Interviewer: What surface does the binder cover on this endoglucanase from Acetivibrio cellulolyticus?

The target sequence is: MQTGFNLSIDTVEGNPGSSVVVPVKLSGISKNGISTADFTVTYDATKLEYISGDAGSIVTNPGVNFGINKESDGKLKVLFLDYTMSTGYISTDGVFANLNFNIKSSAAIGSKAEVSISGTPTFGDSTLTPVVAKVTNGAVNLE

The starting minibinder is: SERERKRRAARAMLDSALETIEEFLEDGEISEENAESMRKAAYAFYVIQLYLADGEEKKAKKFRNGVVKDPSLNLDAIRRIADELAQ

Predicted starting complex, target first:
């Protein structure tokens, strides 16, 4: 288990022509929690079609605090802001977002669709102190 | 300077968040009410970061408490404070 704060994207398996969920997780959250998160996910758009993204179970007030948007094919913007400025911080390790993809029927079995963090993710705790994340990228292995 | 670096970083974060919020709204991912709440949070965090960059910890704390408790501290008021601090 890595020490410190981690942002990780799972590696999962899926079949061309079907759908798959790729979890995005936070771990090592300190006692001060996470009050802001702003990051970009890139994914292999030659193999994956983005359907939607849902807030994970750890996200507070997800209907207000959280959003995911496809900026372009292969690029998702993810934003979490605790609107209370106080008690709405994320305090529990776990799934931060679930990314729903269709796997293109043309994608080759035995290949791999990367799902990665682009650039440096920005996180802040409940004191608005920056929190540096160690990043682990993920993928969809096509079977 | 460190103050200037912190203020530039705060602005970059604000601009990124606002752009993302408007994209969410345009694509139907959030309601107008949700977008308004997110804009308010984004600007409020920006103001706090500017105060902290300037060493104004007491003002940052007072402002943070005001955002929670003071209904007159709405989005328009927070924007005006942000504009004044950014000068």
């Amino acid at each position: 288990m890595q020490t410190g704060f981690n942002l990780s994207i799972d590696t999962v398996e899926g079949n061309p022509g079907s759908s798959v969920v790729v979890p995005v997780k936070l771990s090592g959250i300190s006692k001060n929690g996470i009050s802001t998160a702003d990051f970009t996910v890139t994914y292999d758009a030659t193999k994956l079609e983005y359907i939607s993204g849902d807030a994970g179970s750890i996200v507070t007030n997800p209907g207000v605090n959280f959003g995911i948007n496809k900026e372009s094919d292969g690029k998702l913007k993810v934003l979490f802001l605790d609107y209370t400025m106080s008690t709405g911080y994320i305090s529990t390790d776990g799934v931060f977002a679930n990314l729903n993809f269709n796997i293109k029927s043309s994608a080759a079995i035995g290949s791999k669709a990367e799902v990665s963090i682009s650039g440096t993710p920005t996180f802040g705790d409940s004191t608005l102190t920056p929190v540096v994340a160690k990043v682990t990228n993920g993928a969809v292995n096509l079977e | 300077s460190e103050r200037e670096r912190k203020r530039r970083a705060a602005r970059a974060m604000l601009d990124s968040a606002l752009e993302t919020i408007e994209e969410f709204l345009e694509d139907g991912e959030i309601s107008e009410e949700n977008a308004e709440s997110m804009r308010k949070a984004a600007y409020a965090f920006y103001v706090i970061q500017l105060y902290l960059a300037d060493g104004e910890e007491k003002k940052a704390k007072k402002f943070r408490n005001g955002v929670v408790k003071d209904p007159s501290l709405n989005l328009d008021a927070i924007r005006r404070i942000a504009d004044e601090l950014a000068q």

Designer: A face of beta strands and neighbouring loops. Binder helix 1 lies over target Asp38, Asn69 and Leu79, helix 2 over Leu81, Met85 and Leu128, and helix 3 reaches Met85. Every structure and outcome here is computed from modelled interfaces, not measured.

Interviewer: How does the binder fare with Ala17Tyr and Asn34Ser?

Designer: It comes out far behind the start in the prediction. Ala17 sits against target Leu79, where tyrosine may not fit, while Asn34 only grazes the target. The mutant has no reliable pose, so contacts cannot settle the cause.

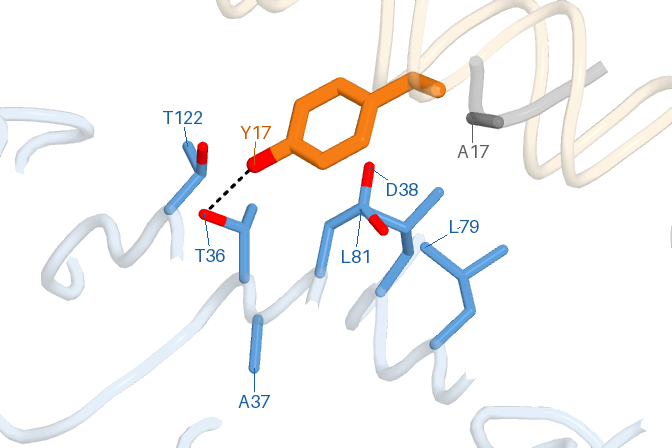
Ala17Tyr near target Asp38, Leu79 and Leu81, with the old side chain gray, the new one orange and target residues blue. Throughout, dashed lines are the polar contacts of just the one model drawn; the discussion ignores those that don't recur across predictions.

Interviewer: What about Phe24Met, Asn34Lys and Arg64Lys?

Designer: The modelled interface improves greatly, making this the incumbent, the design to beat. Met24 keeps target Gly67, Ile68 and Asn69 but releases Leu79. Lys64 rests on target Met85 and Ser86 without arginine's backbone hydrogen bonds. Lys34 reaches further than asparagine, hydrogen-bonding to the target backbone at Gly63 and Phe66. That plausibly helps, though no mutation is isolated.

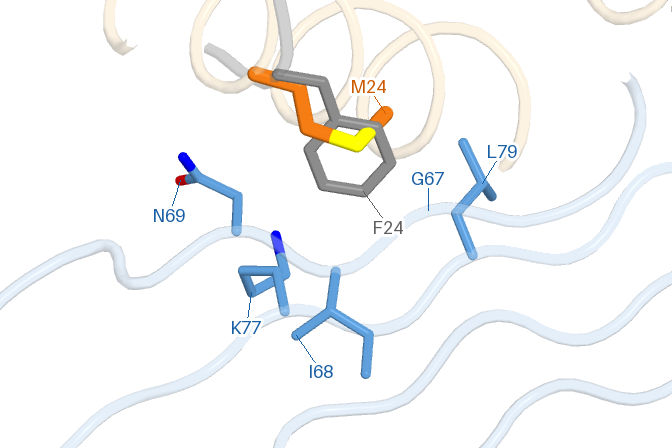
Phe24Met beside target Gly67, Ile68, Asn69 and Leu79.

Interviewer: And Phe45Leu with Val67Leu?

Designer: This is a much poorer predicted binder. Phe45 spans target Ser35, Thr36, Leu81, Asp82, Met85 and Leu128; leucine retains only Thr36 and Leu128. Leu67's closer contact with target Met85 apparently cannot compensate.

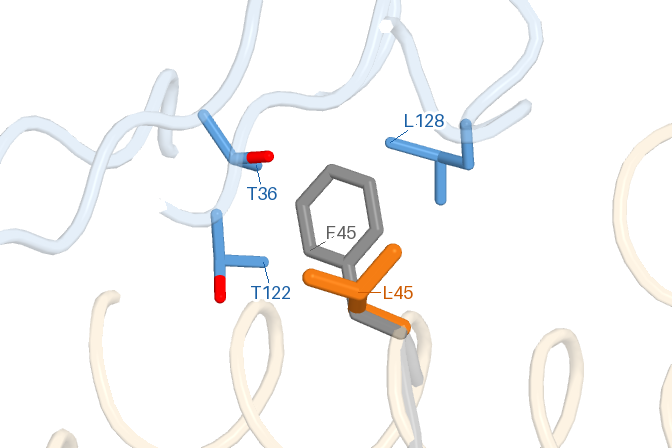
Phe45Leu near target Thr36 and Leu128, with the old binder laid onto the new pose.

Interviewer: Ala42Asp and Lys64His?

Designer: By the model, binding is far less likely. His64 gains a backbone hydrogen bond to target Met85 but loses Ser86. Asp42 puts a charge near the target's hydrophobic Leu81, which may be costly.

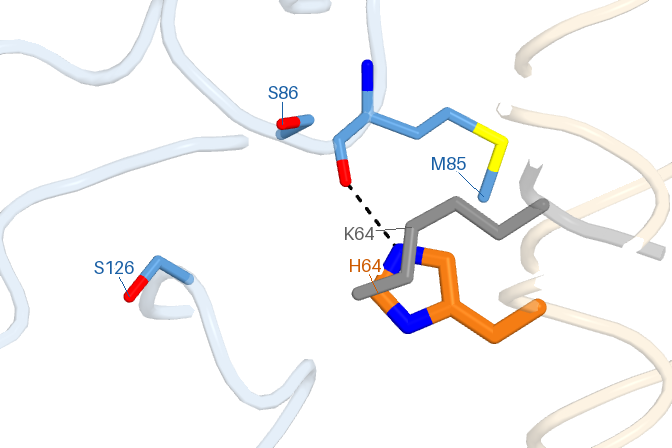
Lys64His beside target Met85, Ser86 and Ser126.

Interviewer: Suppose we combine Ala17Gly, Ala42Ser and Phe45Asn.

Designer: The modelled interface deteriorates sharply. Gly17 loosens from target Leu79, Asn45 merely skims the patch phenylalanine covers, and Ser42 stays peripheral. Glycine may also destabilize helix 1.

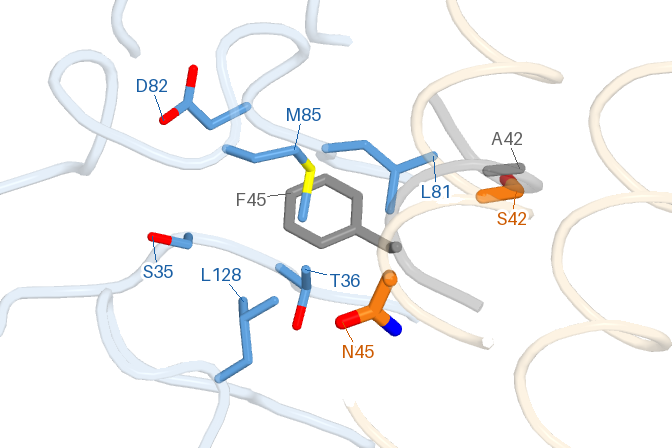
Phe45Asn and Ala42Ser near target Thr36, Leu81, Met85 and Leu128.

Interviewer: Then Phe45Asn with Gly66Ala?

Designer: That falls far behind in the prediction. Binder position 66 has no lasting target contact either way, and Asn45 holds only target Met85, so suspicion falls on the asparagine.

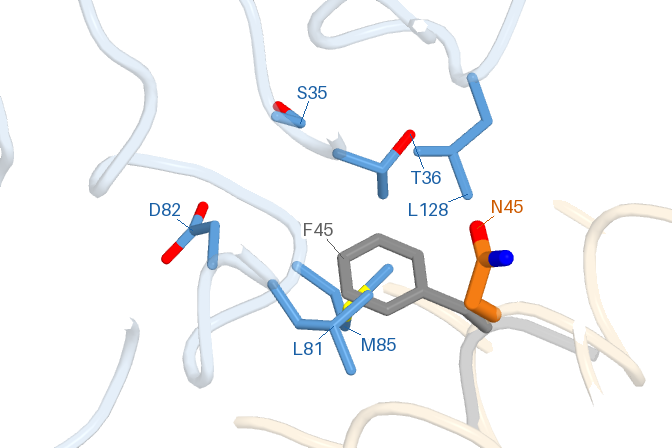
Phe45Asn with target Leu81, Met85 and Leu128.

Interviewer: What do Asp27Glu and Phe45His do?

Designer: They give a far poorer predicted binder. His45 keeps part of the patch and hydrogen-bonds to the backbone of target Asp82, but loses Leu81. The longer Glu27 forfeits the hydrogen bond to target Asn69. Either loss could matter.

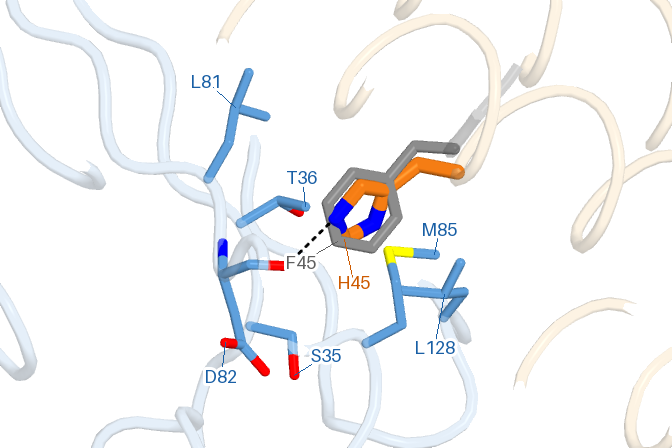
Phe45His near target Leu81, Asp82 and Met85.

Interviewer: How about Ile21Leu, Ala41Gly and Gln49Arg?

Designer: Binding becomes much less likely, by the model. Leu21 eases off target Leu79, Gly41 lacks the methyl that meets Leu81 and Tyr83, and Arg49 leaves Leu128. The hydrophobic contact thins throughout.

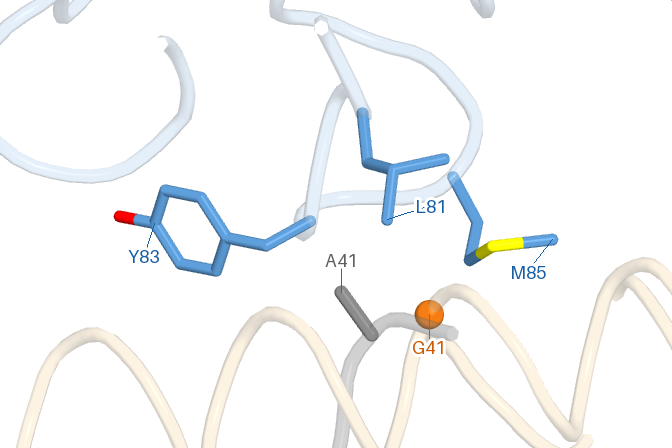
Ala41Gly beside target Leu81, Tyr83 and Met85.

Interviewer: Glu23Gln and Ala42Arg?

Designer: The prediction puts it far behind. Gln23 removes a like charge near target Glu71 and meets Asn69, while Arg42 leans on Leu81. But binder Ala17 and Ala41 lose target Leu79 and Leu81, so arginine's bulk may disturb the fit.

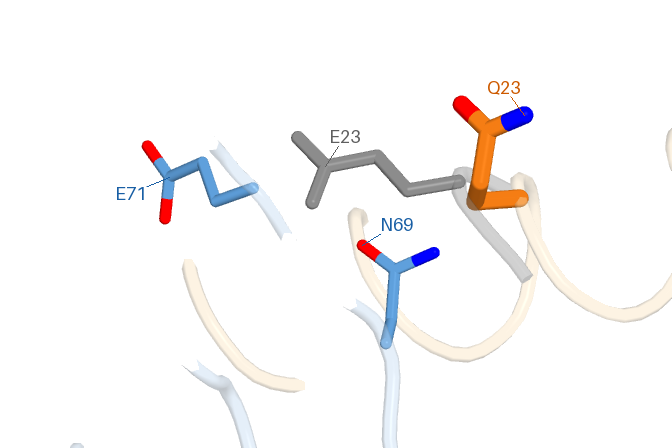
Glu23Gln beside target Asn69 and Glu71.

Interviewer: What happens with Met13Leu and Met38Val?

Designer: There is a steep deterioration in the modelled interface. Leu13 trades target Thr36 for Asp38 and Thr122. The short Val38 loses target Leu79, and binder Lys34 loses its bond to target Phe66, suggesting methionine's reach supports that region.

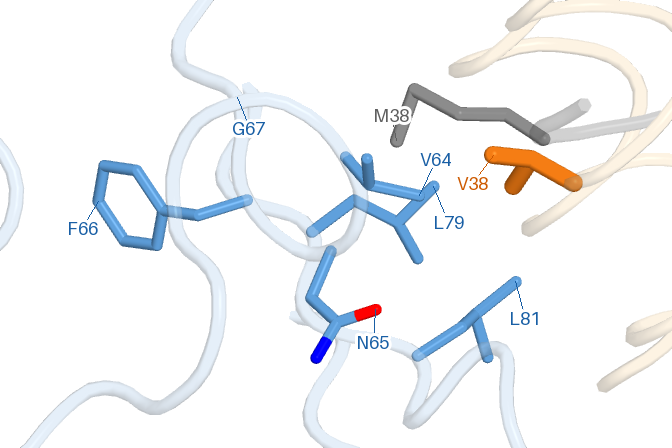
Met38Val near target Val64, Phe66 and Leu79.

Interviewer: And Ile21Met, Glu29Lys and Val67Thr?

Designer: Predicted binding is far poorer. Met21 loosens from target Leu79, and binder Ala41 loses target Leu81. Lys29, in a loop, gives up a faint contact, and Thr67 grazes target Met85 as valine does. Isoleucine's shape may matter, but these modest changes hardly explain such a drop.

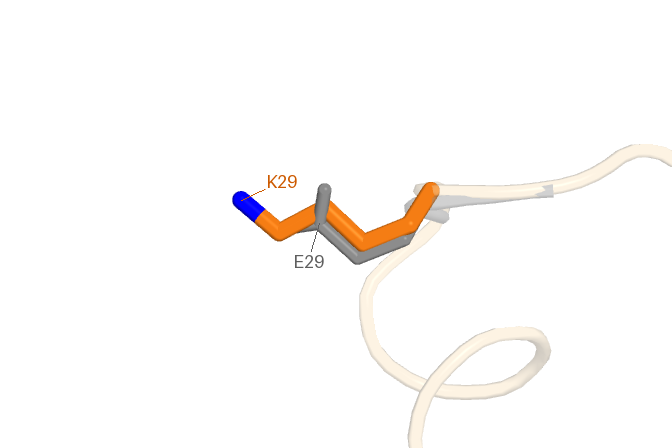
Glu29Lys, with the old binder laid onto the new pose and no target residue close enough to draw.

Interviewer: Asp27Asn with Phe45Thr?

Designer: It comes out ahead in the prediction and becomes the incumbent. Asn27 keeps the hydrogen bond to target Asn69 without the charge, which may suit a surface carrying Glu71. Thr45 retains only target Leu128, so contacts do not explain the gain, and lost coverage alone cannot explain the earlier setbacks at 45.

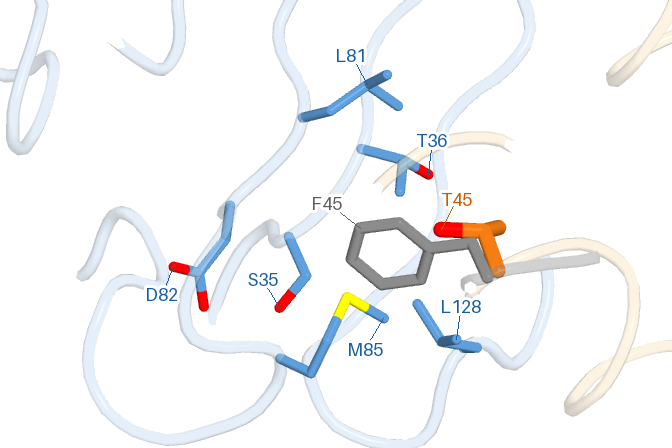
Phe45Thr near target Thr36, Leu81, Met85 and Leu128.

Interviewer: From there, Met13Ala and Thr45Tyr?

Designer: This is a better predicted binder, and the new incumbent. Ala13 gives up target Thr36 and Thr122. Tyr45 covers target Thr36, Leu81, Asp82, Met85 and Leu128 and hydrogen-bonds to Asp82's backbone, while binder Lys64 gains a bond to Met85's backbone. A ring with a polar tip plausibly suits this hydrophobic patch edged by backbone, though either mutation may contribute.

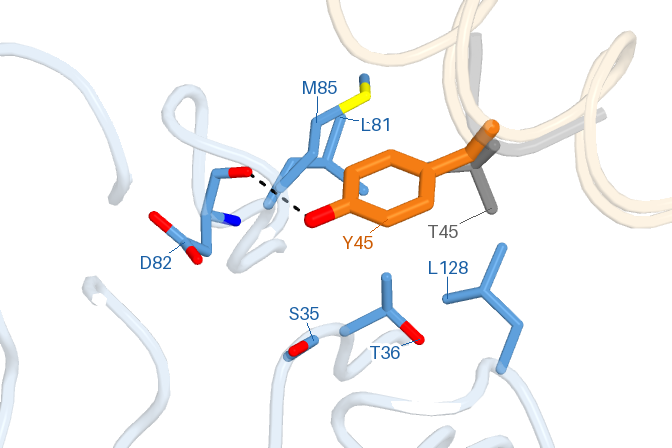
Thr45Tyr beside target Leu81, Asp82, Met85 and Leu128.

Interviewer: What of Asn27His, Ser37Pro and Ala44Val?

Designer: The modelled interface deteriorates. His27 still bonds to target Asn69, Val44 still meets Met85, and Pro37 settles against Val64. However, binder Lys34 loses its backbone hydrogen bonds, perhaps because proline distorts helix 2.

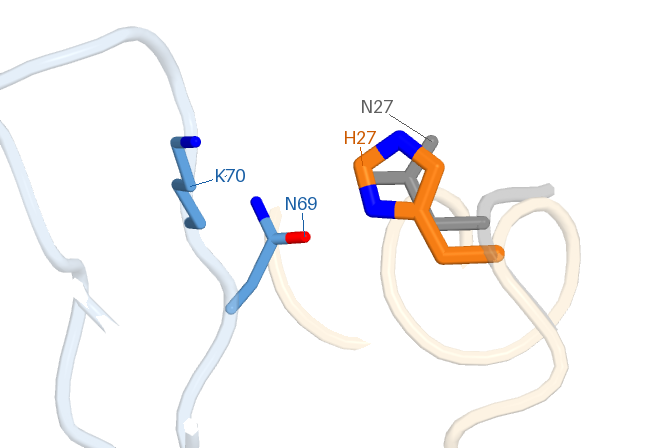
Asn27His beside target Asn69 and Lys70.

Interviewer: Met38Val with Ala44Val?

Designer: By the model, it is far less likely to bind. Val38 exchanges target Leu79 for Val64, and Val44 stays on Met85. Binder Met24, Tyr45 and Lys64 all shed contacts. Valine also favors helices less than either original residue, which may contribute.

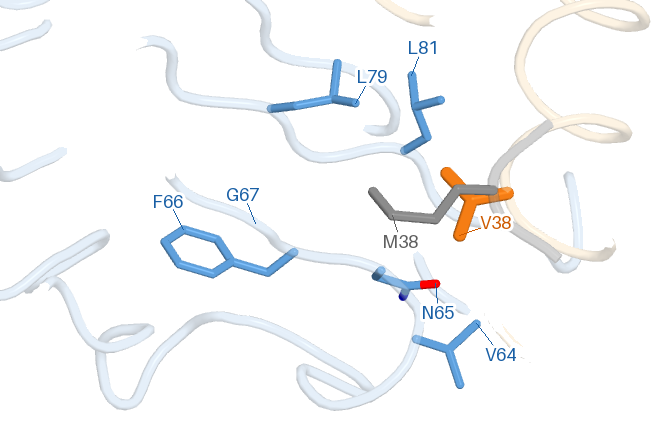
Met38Val with target Val64, Leu79 and Leu81.

Interviewer: Ala17Asn and Ala44Leu?

Designer: That comes out behind in the prediction. Asn17 sets a polar group against target Leu79. Leu44 keeps target Met85 but may crowd helix 3: binder Lys64 and Val67 stop resting on Met85, although Ile48 gains it.

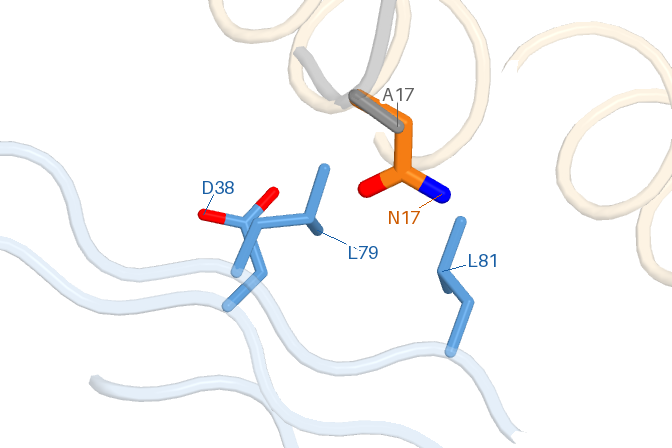
Ala17Asn near target Asp38, Leu79 and Leu81.

Interviewer: And Met24Ile with Ala42Arg?

Designer: The result is a much poorer predicted binder. Ile24 only brushes the target strand that methionine lies along. Arg42 forms a salt bridge with target Asp38, but the pose shifts, and binder Ser16 and Lys34 lose hydrogen bonds to target Asp38 and Phe66. The new bridge seemingly cannot repay that.

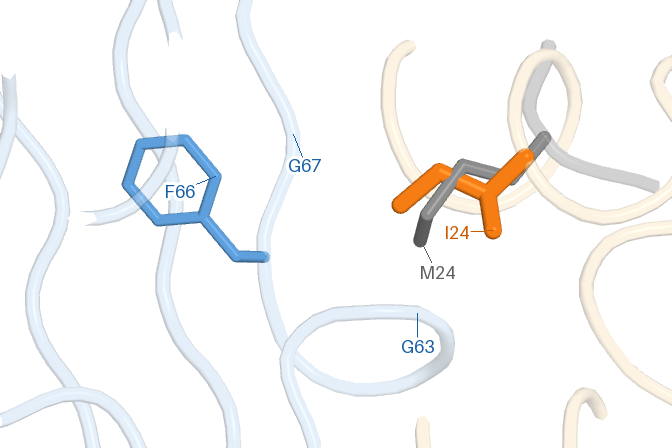
Met24Ile near target Gly63, Phe66 and Gly67, with the old binder laid onto the new pose.

Interviewer: Which design is best overall?

Designer: The one carrying Met13Ala, Phe24Met, Asp27Asn, Asn34Lys, Phe45Tyr and Arg64Lys. It is a far better predicted binder than the start, with a confidently modelled interface.

Its sequence is: SERERKRRAARAALDSALETIEEMLENGEISEEKAESMRKAAYAYYVIQLYLADGEEKKAKKFKNGVVKDPSLNLDAIRRIADELAQ

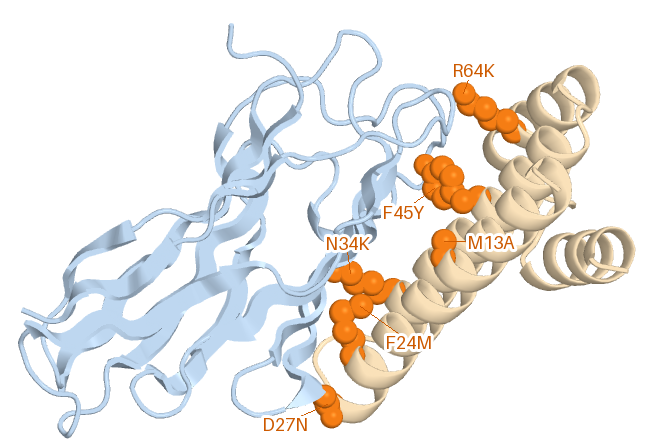
The whole final complex, with the target pale blue, the binder pale orange and side chains differing from the start as orange spheres.

Interviewer: So what does this target want?

Designer: The predictions favor hydrophobic cover for target Leu79, Leu81 and Met85, from small alanines at binder positions 17, 41 and 44, isoleucine at 21 and a long methionine at 38. Flexible Met24 follows the target strand from Gly67 to Asn69. At 45 the best design has tyrosine, though threonine also appears in an improved design.

Around that core they favor hydrogen bonders: binder Ser16 to target Asp38, Asn27 to Asn69, and lysines at 34 and 64 to the target backbone.

They lean against replacing those alanines or Ile21, putting charge at 42, valine at 38 or asparagine at 45, and introducing proline into helix 2. Since the mutations come in groups, these preferences remain inferences.